# Reading a nanobody interface on a bacterial response regulator, one mutation at a time

The surface covered here is a mostly polar patch on two helices and the loop leading into one of them. One helix offers a tyrosine, an asparagine, small side chains and a lysine; the loop carries acidic residues. The target is a response regulator transcription factor from *Bradyrhizobium liaoningense*, possibly only one domain of it. Proteins of this class typically control genes by binding DNA.

The binder is a nanobody, numbered sequentially along the chain rather than by an antibody scheme. Nothing below was measured: the structures are modelled, and each effect on binding is a structure prediction model's own judgement of the interface.

Target sequence: MAAGRVAICPEISEAIARSRLQDDASVIDTLSPREFEILRMLLDGRSAEEIAAAFNLSPKTVSNYHYAIKSKLGVSSDVELVLFGLRSSLIALVEERKH
Starting nanobody: QVQLQESGGGLVQAGGSLRLSCAASGITVSGNTLAWYRQTPGKQRERIAIITDNGKISYVDSVKGRFTISRDDAKNTMYLQMNSLIPEDTAVYYCNLLRVTTDDHRNFWGRGTQVTVSS

Predicted starting complex, target first:
Amino acid sequence: MAAGRVAICPEISEAIARSRLQDDASVIDTLSPREFEILRMLLDGRSAEEIAAAFNLSPKTVSNYHYAIKSKLGVSSDVELVLFGLRSSLIALVEERKH
Amino acid sequence: QVQLQESGGGLVQAGGSLRLSCAASGITVSGNTLAWYRQTPGKQRERIAIITDNGKISYVDSVKGRFTISRDDAKNTMYLQMNSLIPEDTAVYYCNLLRVTTDDHRNFWGRGTQVTVSS
Repeated sequence: MAAGRVAICPEISEAIARSRLQDDASVIDTLSPREFEILRMLLDGRSAEEIAAAFNLSPKTVSNYHYAIKSKLGVSSDVELVLFGLRSSLIALVEERKH
Repeated sequence: QVQLQESGGGLVQAGGSLRLSCAASGITVSGNTLAWYRQTPGKQRERIAIITDNGKISYVDSVKGRFTISRDDAKNTMYLQMNSLIPEDTAVYYCNLLRVTTDDHRNFWGRGTQVTVSS
């Protein structure tokens, strides 16, 4: 997000429209505490290896958590997952101003 | 062989109720994440209700207060109680089971059951 532009392509606009179909707080509650911790690391841009090391897991197990998290949140791609994070205020969009 | 079989669909007048069932064989519903989806022609399949492996439940806004997801582990069956039906609820309804282990993840789908709500 430090790239200095606020641009929303059609794929992102469509994903934002779809993501308004479900109550974010309610769907976040479907995650276990471990899944929520992993979600936050995914949104921070941590690699599967970093997450695996943090929880003493294999990268394959992290991949399965990643899949489960997306499924429980009702998103089907990493783009949608990031948009979910933005909409639910788990991450913040940094807007570049004045230049 | 894992199979999910929906039943309970059909034609119902607006304001009516239906109870959908999803019977599982070859896999247990206990300890797995279960969901109901629906799809109308020309639109993407929409997840409308979920009950997770840890028992948490979530609904989309359009069905909150009218639909109730539940499961009966003794009968190895998931349910969707659908009350106060409106014509916009007309769709094919699918059950879904997600199993995630340390080694694998699998989605299982039923074949769908038609629900038609007439005015």

In the starting model, CDR3 lies along the target's Thr61, Asn64, Tyr67 and Ala68, while CDR2 reaches Ser26, Asp29, Thr30 and Lys72. Framework residue Arg47 hydrogen-bonds to the backbone of the target's Ser71 and Lys72. Each round changes the working design, meaning the best one so far.

## 1. Y59N

Y59N, in CDR2, is predicted to leave binding about the same, so the starting nanobody remained the working design. Tyr59 had only a marginal contact with the target's Ser26, and Asn59 could not be placed reliably. With so little at stake in the original contact, a neutral result is unsurprising.

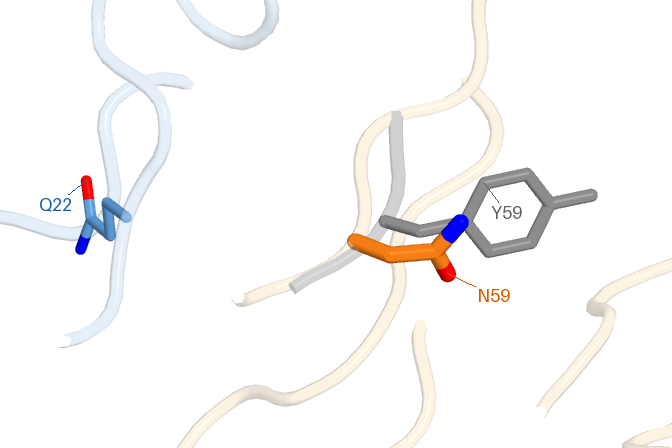
Close-up of Y59N near the target's Gln22, with the old side chain in gray, the new one in orange and the target's residues in blue. In every panel, a dashed line is a polar contact in that particular model; a bond that most other predictions lack is treated as absent in the text.

## 2. L98F

L98F, in CDR3, is predicted to bind more weakly, and it was dropped. Leu98 sat against the ring of the target's Tyr67. No dependable position emerged for Phe98, so there are no new contacts to compare. The bulkier aromatic ring may simply fit less well than leucine here.

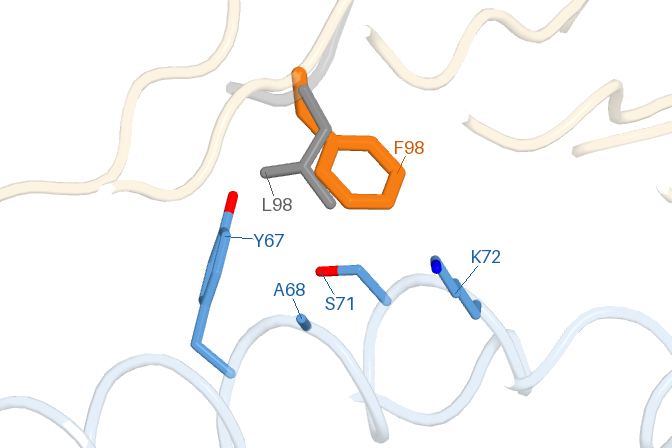
Close-up of L98F with the target's Tyr67, Ala68, Ser71 and Lys72.

## 3. H105R

H105R, in CDR3, is predicted to bind more tightly and became the working design. His105 hydrogen-bonded to the target's Asn64 and lay against Tyr67. Arg105 kept both contacts and added a hydrogen bond to Ser63, probably because its side chain is longer. Nearby, the nanobody's Thr102 now rested on the target's Thr61, and the backbone of Asp103 hydrogen-bonded to Lys60.

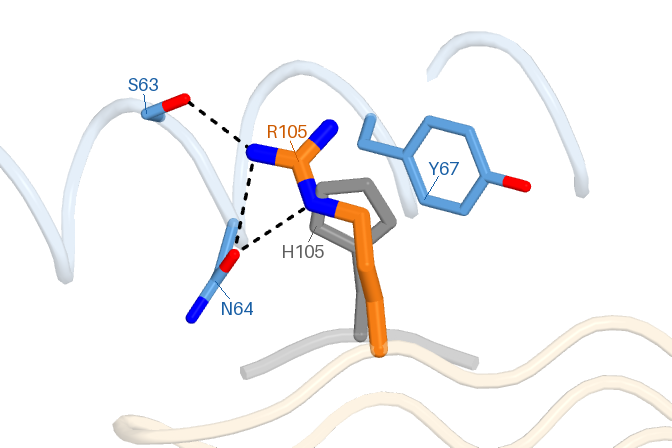
Close-up of H105R with the target's Ser63, Asn64 and Tyr67.

## 4. Y59R + T102D

Y59R + T102D, one mutation in CDR2 and one in CDR3, is predicted to bind more tightly than the H105R design, and both were carried forward. Arg59 came just within reach of the target's Asp23, an oppositely charged partner. Asp102 kept what Thr102 had: contact with Thr61 and a backbone hydrogen bond to Asn64. Several contacts were lost, including the salt bridge from the nanobody's Asp53 to the target's Lys72, so the contact list does not account for the gain. Nor does it show which mutation mattered.

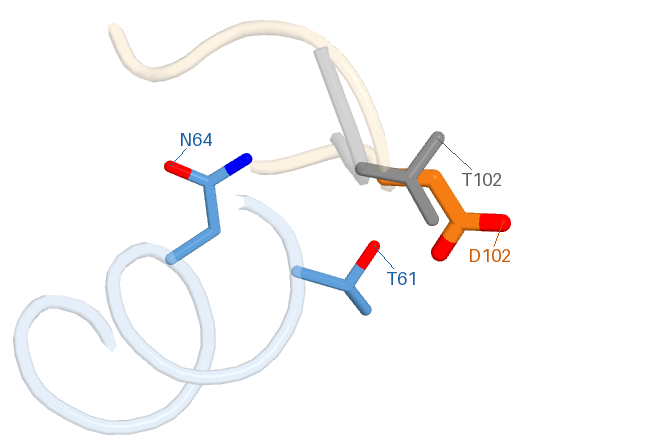
Close-up of T102D with the target's Thr61 and Asn64.

## 5. I50T + D102E

I50T + D102E is predicted to bind much more weakly, so the working design stood. Ile50, in CDR2, had been lying against the target's Lys72, and Asp102 against Thr61. Neither replacement could be placed with confidence. Threonine offers less greasy surface than isoleucine, which may have hurt, but the pair was not separated.

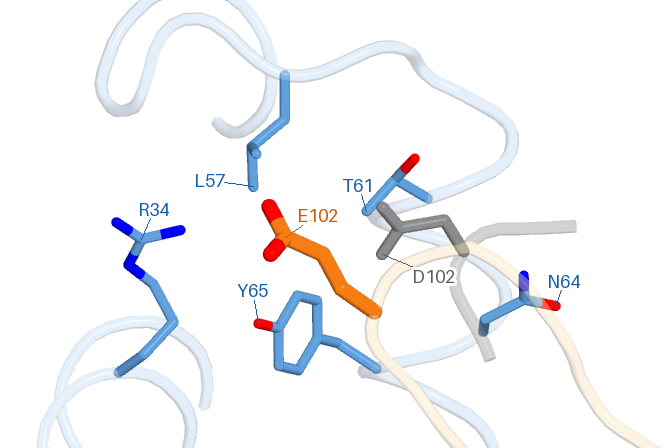
Close-up of D102E with the target's Arg34, Leu57, Thr61, Asn64 and Tyr65.

## 6. K56P + I57L

K56P + I57L, neighbors in CDR2, is predicted to bind much more weakly and was not kept. Lys56 had rested on the target's Thr30, while Ile57 only grazed Ser26 and Thr30. Neither new residue had a trustworthy position. Proline is rigid and lacks lysine's long side chain, a plausible problem, though I57L may have contributed.

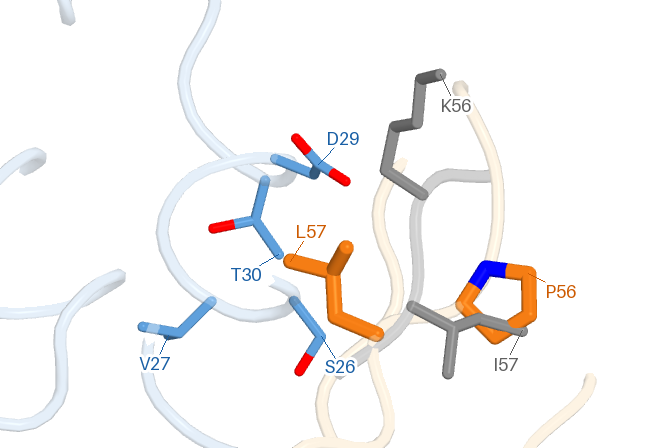
Close-up of K56P and I57L, laid onto the earlier design's pose, with the target's Ser26, Val27, Asp29 and Thr30.

## 7. I50S + R59N

I50S + R59N, both in CDR2, is predicted to bind much more weakly, leaving the working design unchanged. Ile50 had covered part of the target's Lys72; Arg59 had made slight contact with Asp23. The model settled on no reliable arrangement for either replacement. Serine is small and polar, so lost hydrophobic contact is one likely factor, but R59N also removed a positive charge.

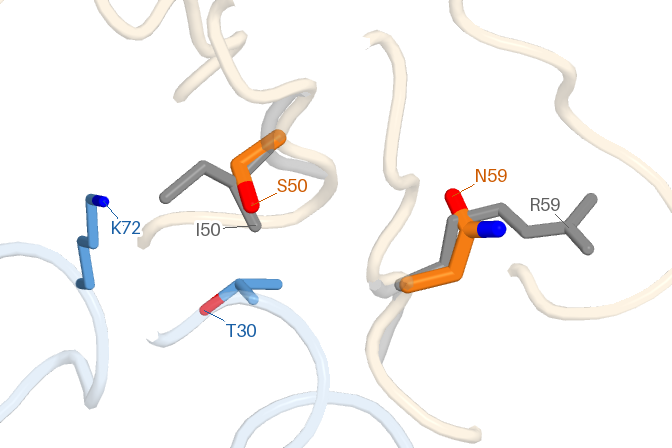
Close-up of I50S and R59N, laid onto the earlier design's pose, with the target's Thr30 and Lys72.

## 8. T33H + T52F

T33H + T52F, in CDR1 and CDR2, is predicted to bind much more weakly, and neither was adopted. Thr33 had a glancing contact with the target's Lys72, and Thr52 sat against Thr30. The new side chains had no dependable placement. Both are much larger than threonine, so crowding is a reasonable guess, without saying at which position.

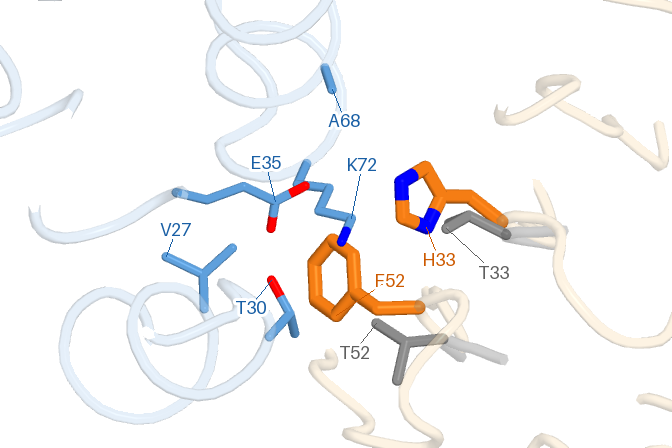
Close-up of T33H and T52F, laid onto the earlier design's pose, with the target's Val27, Thr30, Glu35, Ala68 and Lys72.

## 9. T101Q

T101Q, in CDR3, is predicted to bind more weakly, so Thr101 stayed. Its backbone had hydrogen-bonded to the target's Asn64; Gln101 kept only a faint contact there. The binder also moved. Arg59 gained a hydrogen bond to the target's Gln22, but Ser58 lost its contacts with Ser26. The larger glutamine may have disturbed the loop.

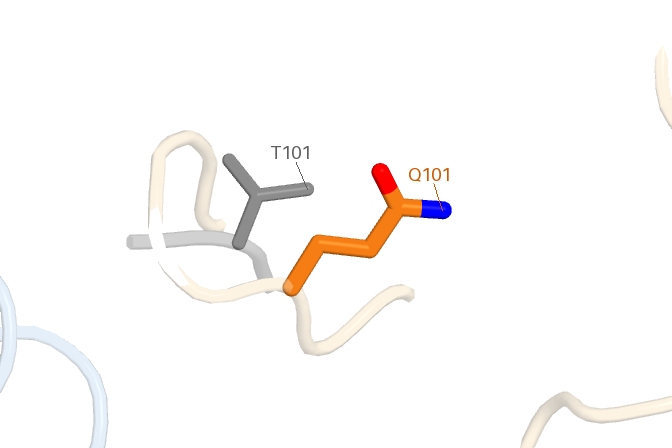
Close-up of T101Q, where no target residue is close enough to be drawn.

## 10. D102Q

D102Q, in CDR3, is predicted to bind more weakly, and Asp102 was retained. Gln102 still lay against the target's Thr61, and its backbone hydrogen-bonded to both Thr61 and Asn64. The contacts therefore don't explain the drop. What did disappear is the negative charge, a possible cause.

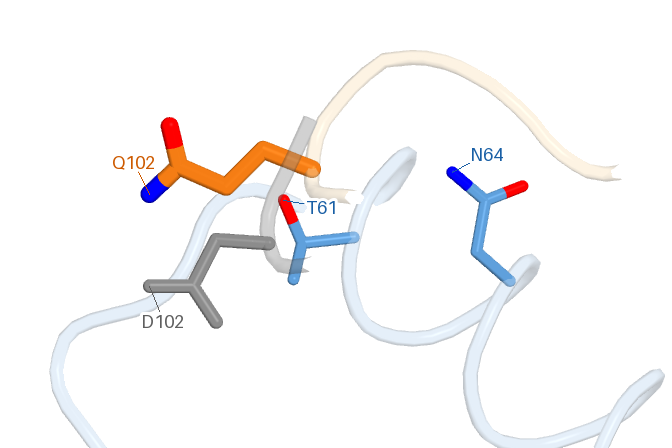
Close-up of D102Q, with the old binder laid onto the new pose and the target's Thr61 and Asn64.

## 11. D102L + R105K

D102L + R105K, both in CDR3, is predicted to bind much more weakly and was set aside. Arg105 had hydrogen-bonded to the side chain and backbone of the target's Ser63; Lys105 kept only the contacts with Asn64 and Tyr67. Leu102 kept backbone hydrogen bonds but no longer rested on Thr61. The binder shifted, and a new salt bridge from Arg59 to the target's Asp24 did not compensate. Losing the Ser63 bonds probably hurt, though D102L also removed a charge.

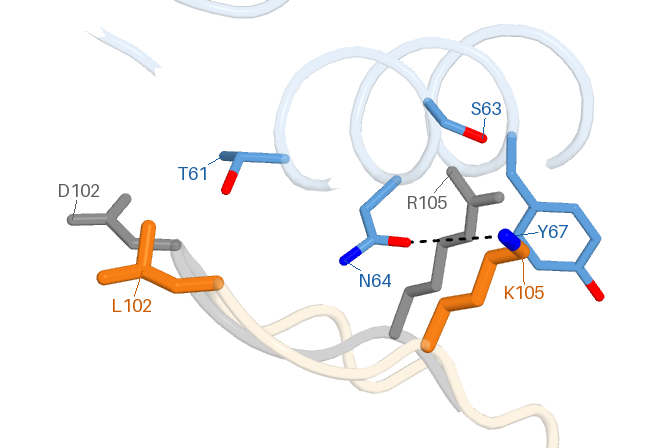
Close-up of D102L and R105K, with the old binder laid onto the new pose and the target's Thr61, Ser63, Asn64 and Tyr67.

## 12. D102N

D102N is predicted to bind more weakly, so the aspartate stayed again. Asn102 kept a backbone hydrogen bond to the target's Thr61 but lost the one to Asn64 and the side-chain contact with Thr61, as the binder shifted. Asparagine is close to aspartate in size but uncharged, which again hints that the charge matters.

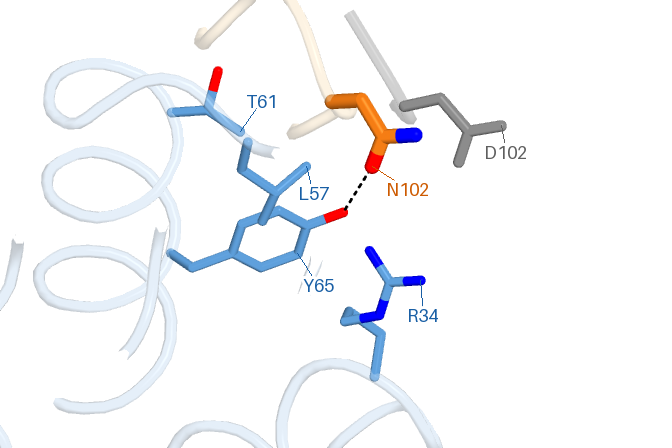
Close-up of D102N, with the old binder laid onto the new pose and the target's Arg34, Leu57, Thr61 and Tyr65.

## 13. S58Y

S58Y, in CDR2, is predicted to bind much more weakly, and the working design kept its serine. Ser58 had hydrogen-bonded to the target's Ser26 and touched Val27. Tyr58 had no trustworthy position. Its far greater bulk is the likeliest difficulty at such a close contact.

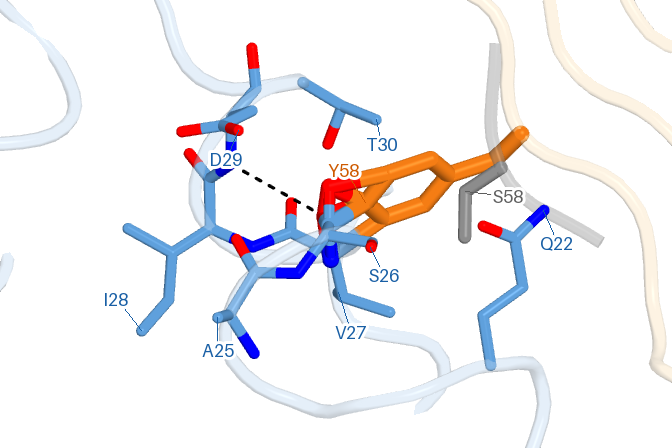
Close-up of S58Y with the target's Gln22, Ala25, Ser26, Val27, Ile28, Asp29 and Thr30.

## 14. I50F + N107Y

I50F + N107Y, in CDR2 and CDR3, is predicted to bind much more weakly, so neither was kept. Ile50 had sat on the target's Lys72, and Asn107 had hydrogen-bonded to Tyr67. Neither aromatic replacement could be placed reliably. Extra bulk is a fair suspicion at both sites, but the blame can't be divided.

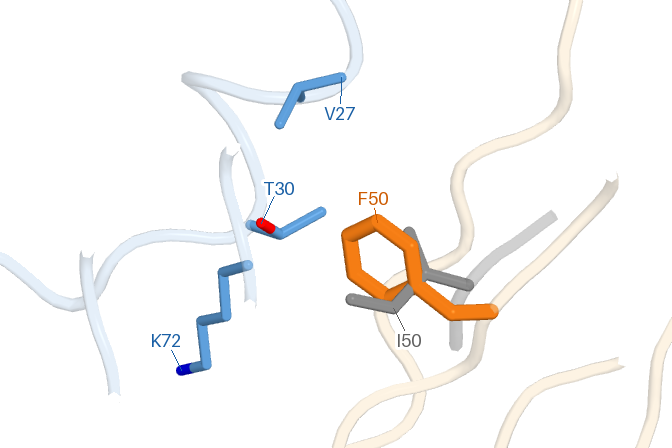
Close-up of I50F with the target's Val27, Thr30 and Lys72.

## 15. K56R + R105W

K56R + R105W, in CDR2 and CDR3, is predicted to bind much more weakly, and the working design was left alone. Lys56 had rested on the target's Thr30, and Arg105 had held Ser63 through hydrogen bonds. No confident contacts were available for either new residue. Tryptophan cannot replace arginine's charge or its multiple hydrogen bonds, a probable cost, although K56R was not tested alone.

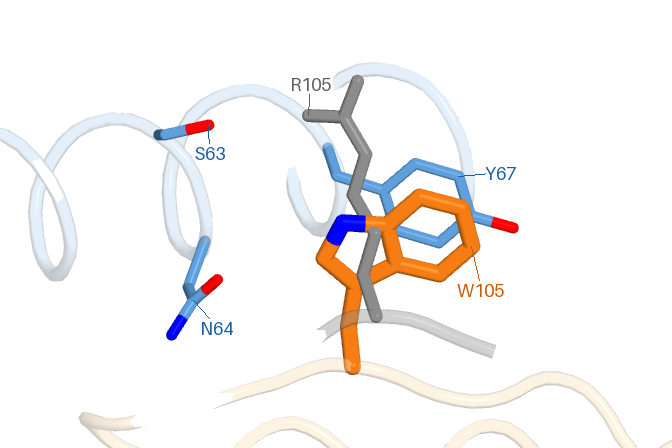
Close-up of R105W with the target's Ser63, Asn64 and Tyr67.

## 16. N107Q

N107Q, in CDR3, is predicted to bind more tightly and joined the working design. Asn107 had a hydrogen bond to the target's Tyr67. Gln107 kept it, added another to Ser71 and lay against Tyr67 as well. Glutamine has the same amide group on a slightly longer side chain, which likely explains the extra reach.

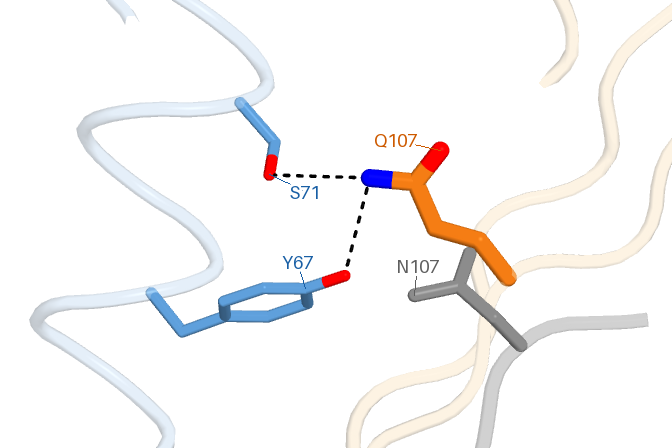
Close-up of N107Q with the target's Tyr67 and Ser71.

## 17. D102G

D102G is predicted to bind much more weakly, so it went no further. Gly102 retained the backbone hydrogen bonds to the target's Thr61 and Asn64, but the side-chain contact with Thr61 was gone, and the nanobody's Arg105 no longer rested on Asn64. Glycine removes the side chain and its charge together, and it may also loosen the loop.

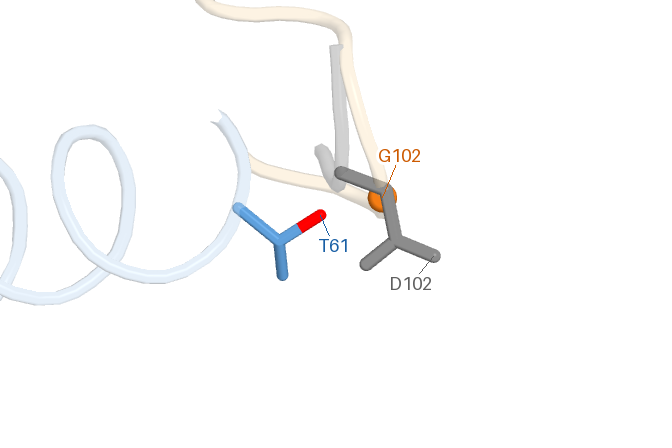
Close-up of D102G with the target's Thr61.

## 18. S58H + R99Y

S58H + R99Y, in CDR2 and CDR3, is predicted to bind more tightly, and both entered the working design. His58 gave up serine's hydrogen bond to the target's Ser26 but still covered Ser26 and Val27. Position 99 had no steady target contact before or after. Elsewhere, Arg59 formed a salt bridge with the target's Asp24, Lys64 lay against that same residue, and the backbone of Ile57 hydrogen-bonded to Ala25. These new contacts may account for the gain, but which mutation brought them is unresolved.

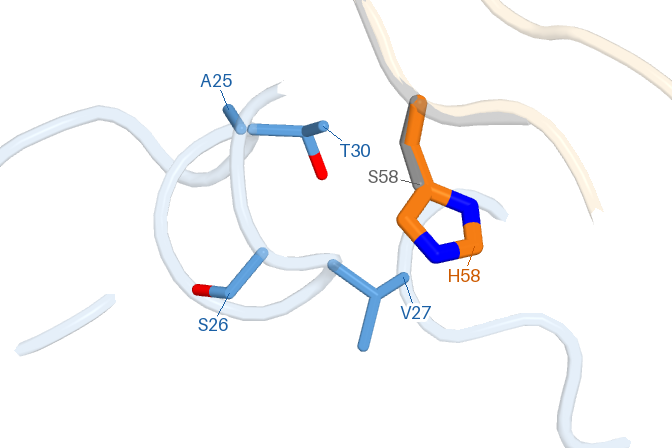
Close-up of S58H, with the old binder laid onto the new pose and the target's Ala25, Ser26, Val27 and Thr30.

## The final design

The last working design is the overall best, carrying S58H, Y59R, R99Y, T102D, H105R and N107Q. It is predicted to bind much more tightly than the starting nanobody.

Final nanobody: QVQLQESGGGLVQAGGSLRLSCAASGITVSGNTLAWYRQTPGKQRERIAIITDNGKIHRVDSVKGRFTISRDDAKNTMYLQMNSLIPEDTAVYYCNLLYVTDDDRRQFWGRGTQVTVSS

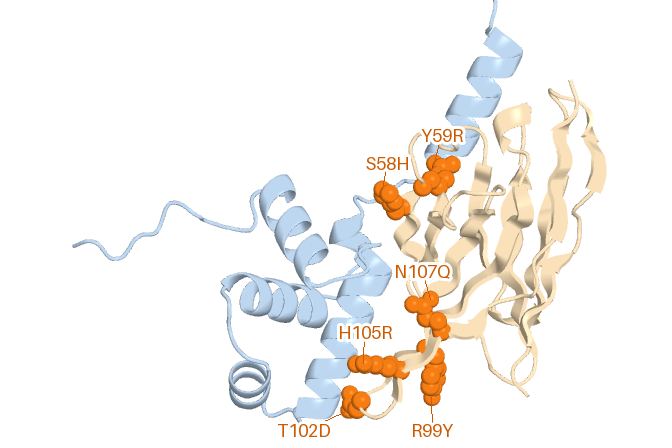
The whole final complex, with the target in pale blue, the binder in pale orange and the side chains that differ from the start as orange spheres.

## What this target wants from a binder

Along the helix, the predictions favor a CDR3 that combines modest hydrophobic side chains with long polar ones. Leu98 suits the area around the target's Tyr67 better than phenylalanine. At 105, arginine, which reaches Ser63, is favored over histidine; lysine and tryptophan fared badly, but only alongside other mutations. At 107, glutamine outdoes asparagine by reaching both Tyr67 and Ser71.

Position 102 favors aspartate. Glutamine, asparagine and glycine were each predicted weaker on their own, which fits a need for negative charge, though no contact proves it. Thr101 is best left in place.

In CDR2, Ile50 covers the target's Lys72. Threonine, serine and phenylalanine all accompanied large predicted losses there, always with a second mutation, so keeping isoleucine is the cautious choice. Position 58 disfavors tyrosine but tolerates histidine, at least alongside R99Y. Near the acidic loop, a positive side chain at 59 makes sense for meeting Asp24, though arginine's benefit was never isolated. The main things to avoid are added bulk at close contacts and the loss of charge or hydrogen-bonding reach in CDR3.